Designing a minibinder for a Bacteroidia collagen-like protein

The site on this collagen-like protein from Bacteroidia poses a problem of mixed chemistry. Its strands and loops place aromatic rings, which favor nonpolar partners, beside acidic groups, which are costly to bury without hydrogen bonds or a countercharge. A binder, here a helical minibinder of 94 residues, must accommodate both. All structures and outcomes below are computed predictions, plausible but untested by experiment.

Target sequence: MRKIFTILAMALLAASCRGPAGPAGPPGRDGEDGEPGAYWRIMDFDIINWTEVEDEFFYAQFNFPELTKFIYDNGIVLAYIETEGKFQTPLPFTRYKQEVIDEQLYFWEEHLDFEYEIGKITFYLTPSDFYTGAGQPARTRIRVALVY

Starting binder sequence: RRMTPEDAAEDARLEPDDLDEESQEVLRELAAQARARYDRVPGGGTRLGRARLRQQVKKSPLYQSQRQKLSESSGFAYELRFLRRLNRQIDQVQ

In silico complex, binder last:
Amino acid sequence: MRKIFTILAMALLAASCRGPAGPAGPPGRDGEDGEPGAYWRIMDFDIINWTEVEDEFFYAQFNFPELTKFIYDNGIVLAYIETEGKFQTPLPFTRYKQEVIDEQLYFWEEHLDFEYEIGKITFYLTPSDFYTGAGQPARTRIRVALVY
Amino acid sequence: RRMTPEDAAEDARLEPDDLDEESQEVLRELAAQARARYDRVPGGGTRLGRARLRQQVKKSPLYQSQRQKLSESSGFAYELRFLRRLNRQIDQVQ
Repeated sequence: MRKIFTILAMALLAASCRGPAGPAGPPGRDGEDGEPGAYWRIMDFDIINWTEVEDEFFYAQFNFPELTKFIYDNGIVLAYIETEGKFQTPLPFTRYKQEVIDEQLYFWEEHLDFEYEIGKITFYLTPSDFYTGAGQPARTRIRVALVY
Repeated sequence: RRMTPEDAAEDARLEPDDLDEESQEVLRELAAQARARYDRVPGGGTRLGRARLRQQVKKSPLYQSQRQKLSESSGFAYELRFLRRLNRQIDQVQ
């Protein structure tokens, strides 16, 4: 068993030492008719209503059946928030907020991030001072890329 | 409430790791309550599951009393420190 592992490890090191020769890949995948080396899918989530967890954060949770066990175990999940001007900004994302109430200036940050499980994704917006009482965040559009 | 510039200046003047002994004792008790409840909260390892655990602990009269005391006697920056410290300790519960 260790001899087999050592041989595989040495083959990988030899590929990195010999310039751009490709490493040993899965049999028959690269260069086969019409089959790409990797797949990706793009899914958009439109968060109209955030759920408040008082004095904690806001969250939005979606069923996400495209996030299979295979993709969860073997893939990459990337998320981007659509910001002003239709830009795609990667999560985690922090924005700085300010507001004047009764001539007093207030500052806080909003942290946007996500978690995922097989078949499910959750988005979080967390105020730096944990204050959720001013109302839910604005409509937020998130683009998620699954790469597998 | 939101943090003001005055709150931020006060927070900057506080010692970086300083909570009074009473608040530290309350935190230890609340963390113990969190540990006792951890396995009964759905989604325990997720951020939402941790927040649900925190919400259950925050129903404790001990939490409510201490938070009110800090709000009245020590100011908002100190109260926010207590809340941040509590959240961090509960997030570390296994």

The binder initially lays its N-terminal segment against target residues Q104 to W108, helix 3 across F57, Y59 and Y124, and helix 5 against the loop bearing D129 and F130. Each round modifies the best design so far, called the baseline.

The first round makes R84Y in helix 5, and predicted affinity is essentially unchanged. Tyrosine keeps the arginine's packing on target F130 but not its hydrogen bond to the S128 backbone, and binder R67 loses its salt bridge to target D55. These polar links may contribute little. The baseline keeps R84.

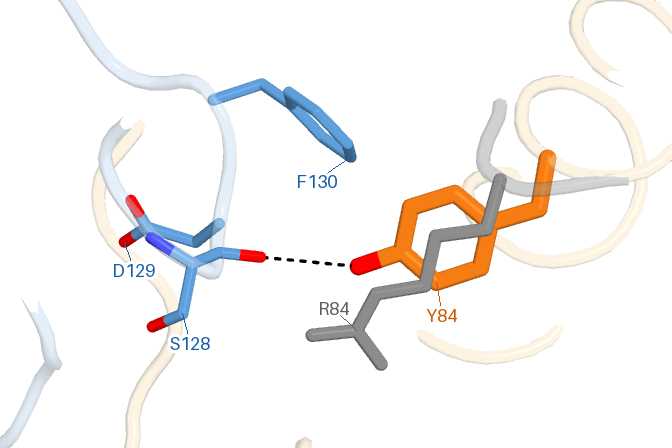
R84Y near target S128, D129 and F130, with the old side chain in gray, the new in orange and target residues in blue. In every panel, a dashed line is a polar contact in that particular model; the text goes by what most predictions agree on, which may be fewer bonds.

With L83M, also in helix 5, predicted affinity is higher. Leucine has no stable contact with the target, whereas methionine packs on F130, probably because its longer, flexible chain can reach the ring. Binder M3 and F76 also come to rest against target D129. This variant becomes the baseline.

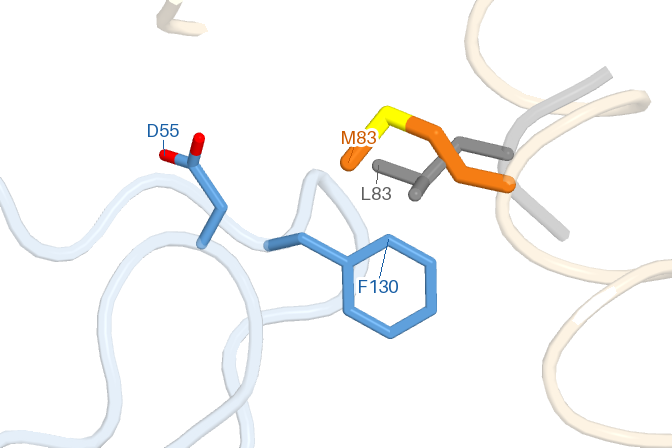
L83M with target D55 and F130.

A51K, in helix 3, gives much lower predicted affinity. Alanine sits against target F57, but with lysine the model finds no reliable binding arrangement. A long, charged chain plausibly cannot fit where a methyl group meets the ring, and A51 stays.

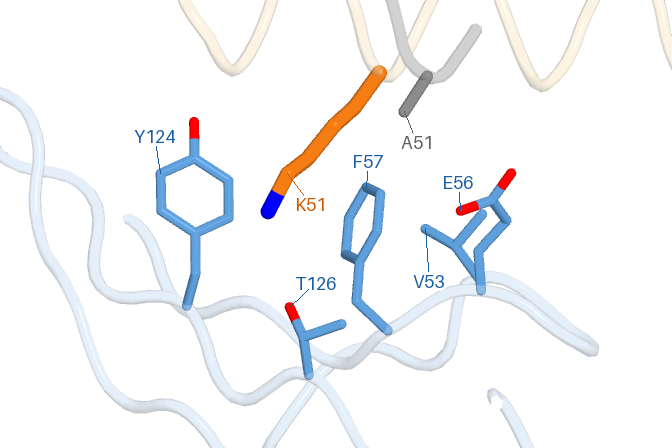
A51K among target V53, E56, F57, Y124 and T126.

The next round pairs R47H in helix 3 with F76N in helix 5, and predicted affinity is lower. Histidine keeps the backbone hydrogen bond to target E115 and packs on F57, E115 and Y124, but lacks the arginine's salt bridge to D113. Asparagine gives up the phenylalanine's contact with target D129, as does binder M3. Either substitution could be responsible, and neither is kept.

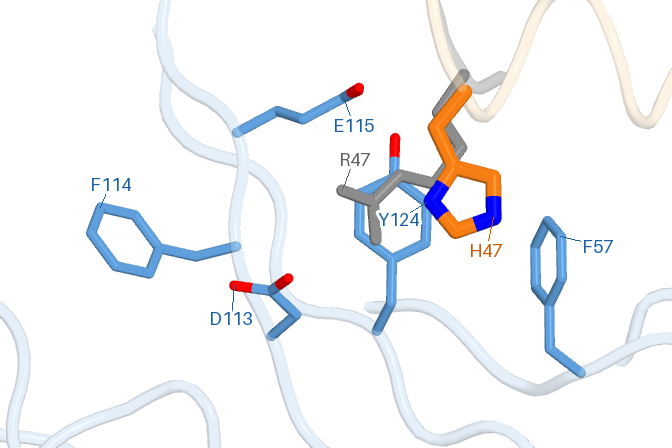
R47H with target F57, D113, E115 and Y124.

Predicted affinity is lower for P5A in helix 1 combined with T46P in the loop before helix 3. Proline 5 packs on target L105 and F107; alanine keeps only L105, adding a backbone hydrogen bond to it. Position 46 only grazes the target either way, yet the binder shifts: its R47 leaves target D113 and Y124, while its R50 engages D113 and E115. Proline may disturb the approach to helix 3, and the pair is dropped.

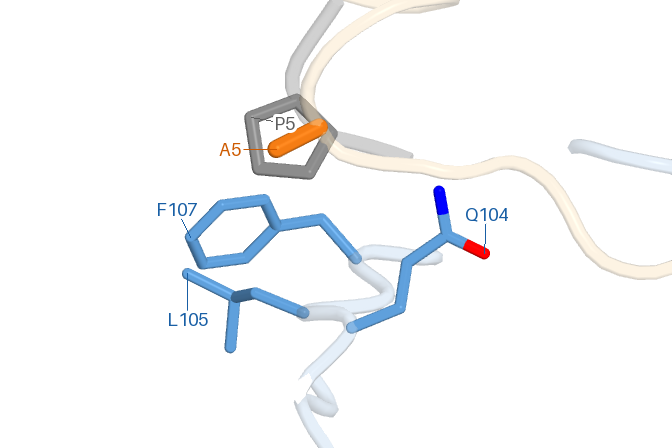
P5A beside target Q104, L105 and F107.

Substituting R1Y at the N-terminus and R67Y in helix 4 lowers predicted affinity. Either residue at position 1 merely brushes target D129 and Y131, but Y67 forfeits the salt bridge to D55. Binder M3 and F76 also lose hold of target D129. Removing two positive charges near an acidic surface may be the cost, and the baseline stands.

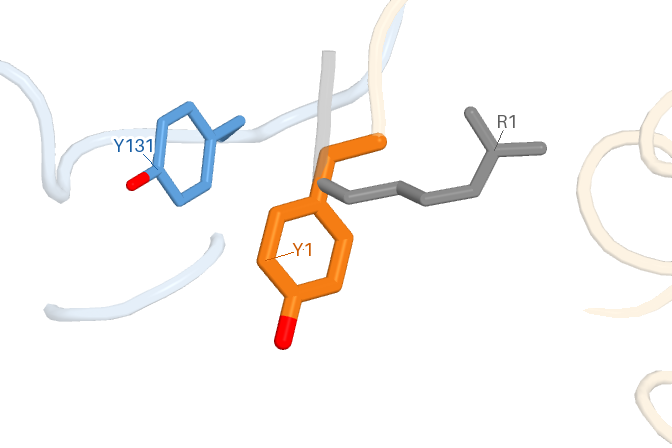
R1Y near target Y131.

When L48K and K58D enter helix 3 together, predicted affinity is much lower. Leucine packs on target Y59 and makes a backbone hydrogen bond with Y124, while K58 pairs with target E56; the variant has no dependable placement. Charge against an aromatic surface and an acid facing another acid are both plausible causes. Both substitutions are discarded.

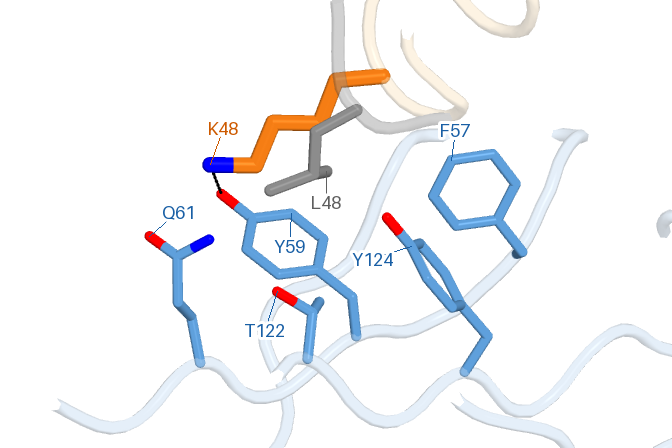
L48K among target F57, Y59 and Y124.

P5A returns alongside K69R in helix 4, and predicted affinity is higher. Alanine again trades packing on target F107 for a backbone hydrogen bond to L105, which proline, lacking an amide hydrogen, cannot donate. Binder M3 gains contact with target W108, while neither residue at position 69 steadily touches the target. The contrast with the earlier pairing casts suspicion on T46P, although P5A is never tested alone. Both substitutions join the baseline.

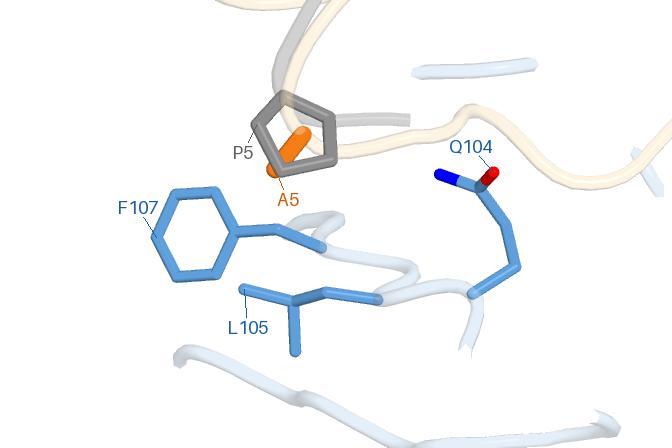
P5A with target Q104, L105 and F107.

T4S, in the N-terminal loop, leaves predicted affinity lower. Threonine packs on target Q104 and Y106, serine on Y106 alone, and binder M3 and F76 slip from target W108 and D129, respectively. Despite small gains elsewhere, the threonine's methyl group appears to help seat this segment, and T4 is retained.

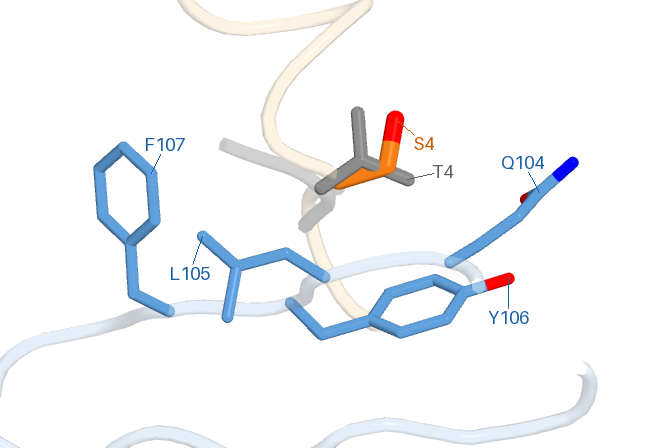
T4S against target Q104, Y106 and F107.

For A51D, predicted affinity is much lower. The alanine's contact with target F57 again gives way to a complex that cannot be modelled with confidence. Since both charges fail, this position probably needs a small, neutral residue, and it remains alanine.

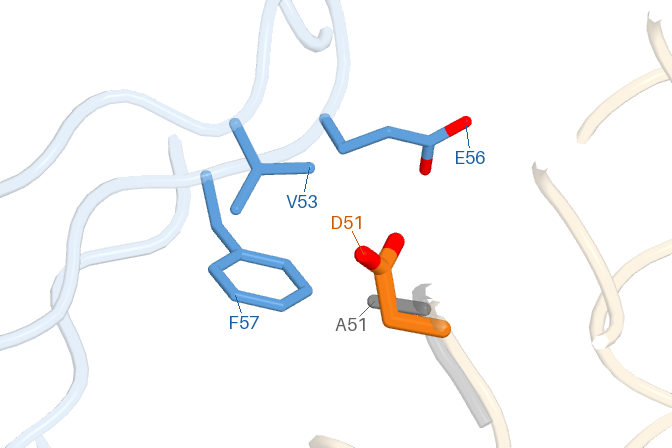
A51D near target V53, E56 and F57.

Shortening a helix 5 side chain through L80A makes predicted affinity much lower. Leucine packs on target D129 and F130, and alanine reaches neither. Binder M3 also loses its backbone hydrogen bond to target F107 and its packing on W108 and D129. The leucine's bulk thus seems to support the N-terminal contacts too, and it is kept.

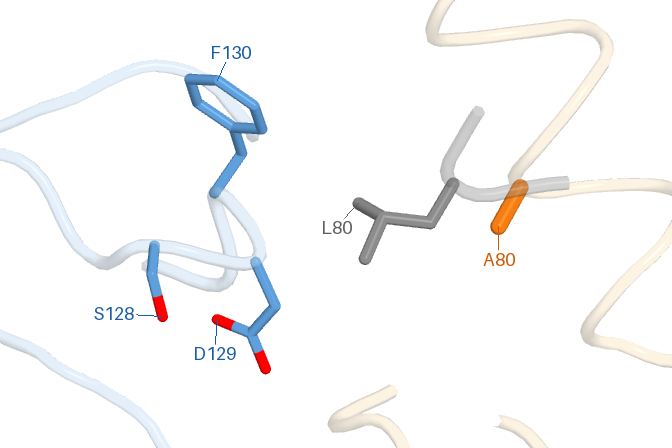
L80A beside target S128, D129 and F130.

Combining A8V in helix 1 with R54H in helix 3 yields higher predicted affinity. Valine packs on target F107, which alanine hardly reaches. Histidine stays against target E56, replacing a salt bridge with a hydrogen bond. Binder A51 now touches target E56 and R47 hydrogen-bonds to T126, although M3 leaves W108 and D129. A closer fit may explain the gain, which cannot be divided between the substitutions, and both are carried forward.

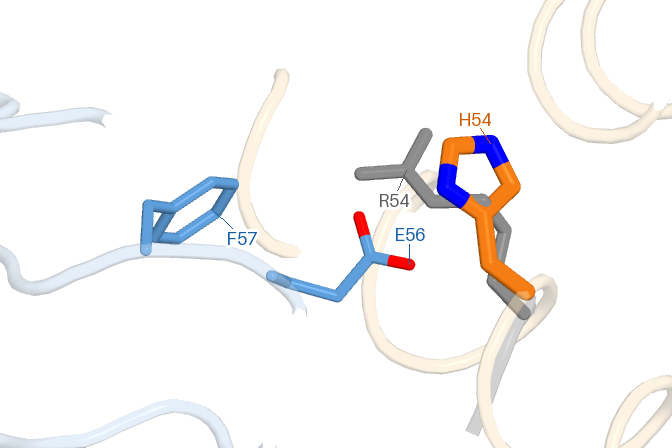
R54H with target E56 and F57.

Predicted affinity is much lower with D11A in helix 1 and T46E in the loop before helix 3. D11 has no lasting target contact and T46 only skims target E115 and E117, yet the variant adopts no credible bound position. Glutamate may be repelled by those acids, or D11 may stabilize the binder itself. The baseline is unchanged.

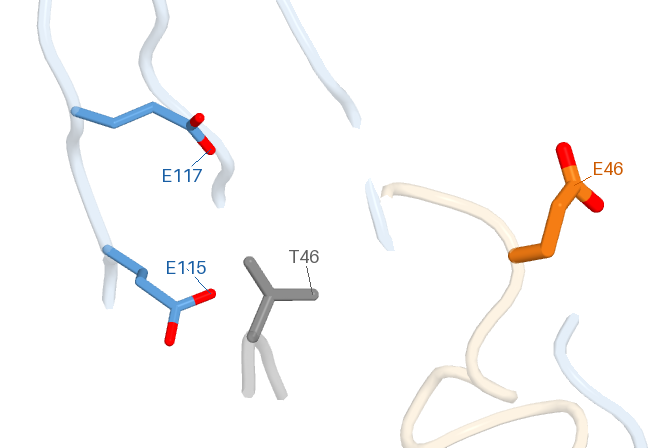
T46E, overlaid on the baseline's pose, near target E115 and E117.

The reversion H54R, together with F76R, gives much lower predicted affinity. R54 restores the salt bridge to target E56, and R76 hydrogen-bonds to the backbone of D129, a residue that F76 now scarcely touches. However, binder V8 leaves target F107, R47 leaves T126 and A51 leaves E56. The new polar bonds apparently fail to compensate, and the pair is rejected.

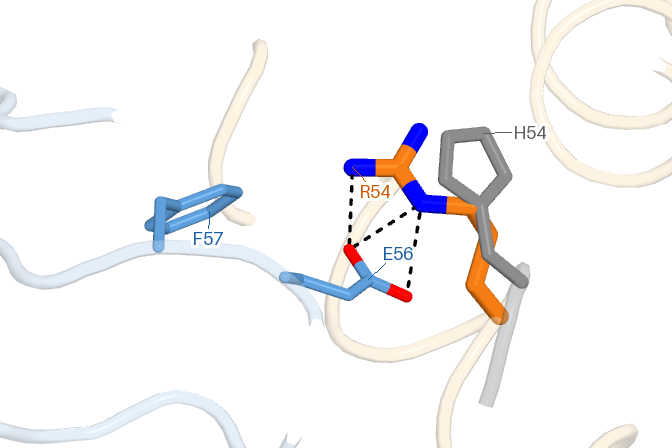
H54R beside target E56 and F57.

Pairing F76R with R37L in helix 2 also makes predicted affinity much lower. Position 37 stays clear of the target, and R76, like phenylalanine, only brushes D129. Binder R47, L48 and A51 lose contacts with target T126, F57 and E56, respectively. F76R is common to both large losses, suggesting, without isolating, a role for phenylalanine in the binder's own packing. Neither substitution is adopted.

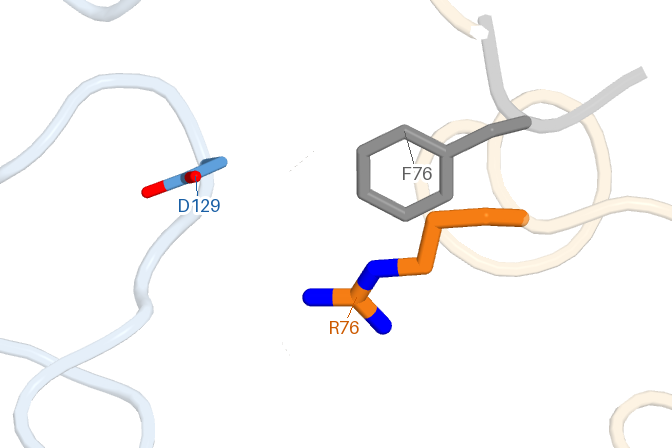
F76R near target D129.

With H54R and the helix 5 substitution N87F, predicted affinity is lower. R54 regains its salt bridge to target E56, while F87 exchanges the asparagine's hydrogen bond to E56 for packing on F130. Binder L48 loses its backbone hydrogen bond to target Y124, and R47 and A51 again leave T126 and E56. Neutral hydrogen bonds around E56 may suit helix 3 better, and the baseline holds.

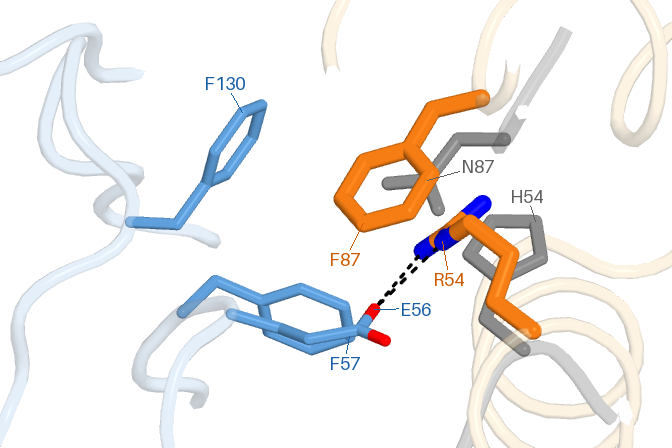
H54R and N87F with target E56, F57 and F130.

The best design overall carries P5A, A8V, R54H, K69R and L83M. Its predicted affinity is much higher than that of the starting design, and its interface is modelled with confidence.

Final binder sequence: RRMTAEDVAEDARLEPDDLDEESQEVLRELAAQARARYDRVPGGGTRLGRARLHQQVKKSPLYQSQRQRLSESSGFAYELRFMRRLNRQIDQVQ

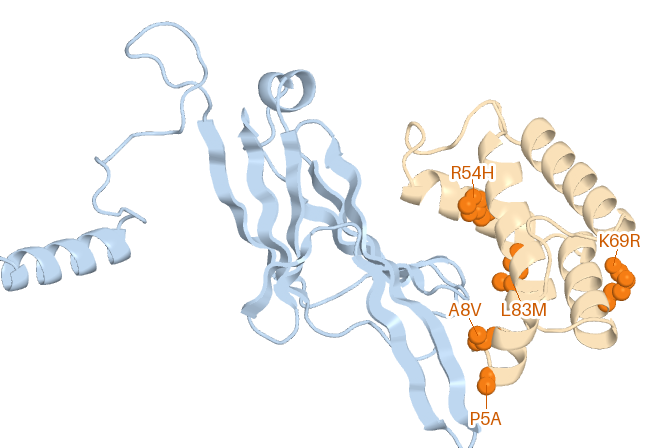
The final complex, with the target in pale blue, the binder in pale orange and side chains that differ from the start as orange spheres.

The predictions favor a binder that covers the target's aromatic rings with well-fitted nonpolar side chains: L80 and M83 on F130, L48 on F57 and Y59, a small A51 against F57, and V8 on F107. At the N-terminus they favor T4 against target Q104 and Y106, with M3 hydrogen-bonded to the F107 backbone and R2 paired with D129. Along helix 3, R47 meets target E115, Y124 and T126, while target E56 is served by hydrogen bonds from H54 and N87 and a salt bridge from K58. They argue against charge at binder position 51 and smaller side chains at 4 or 80. Less certainly, because these changes come in pairs, they disfavor charge at 48, acids at 46 or 58, proline at 46 and polar replacements for F76.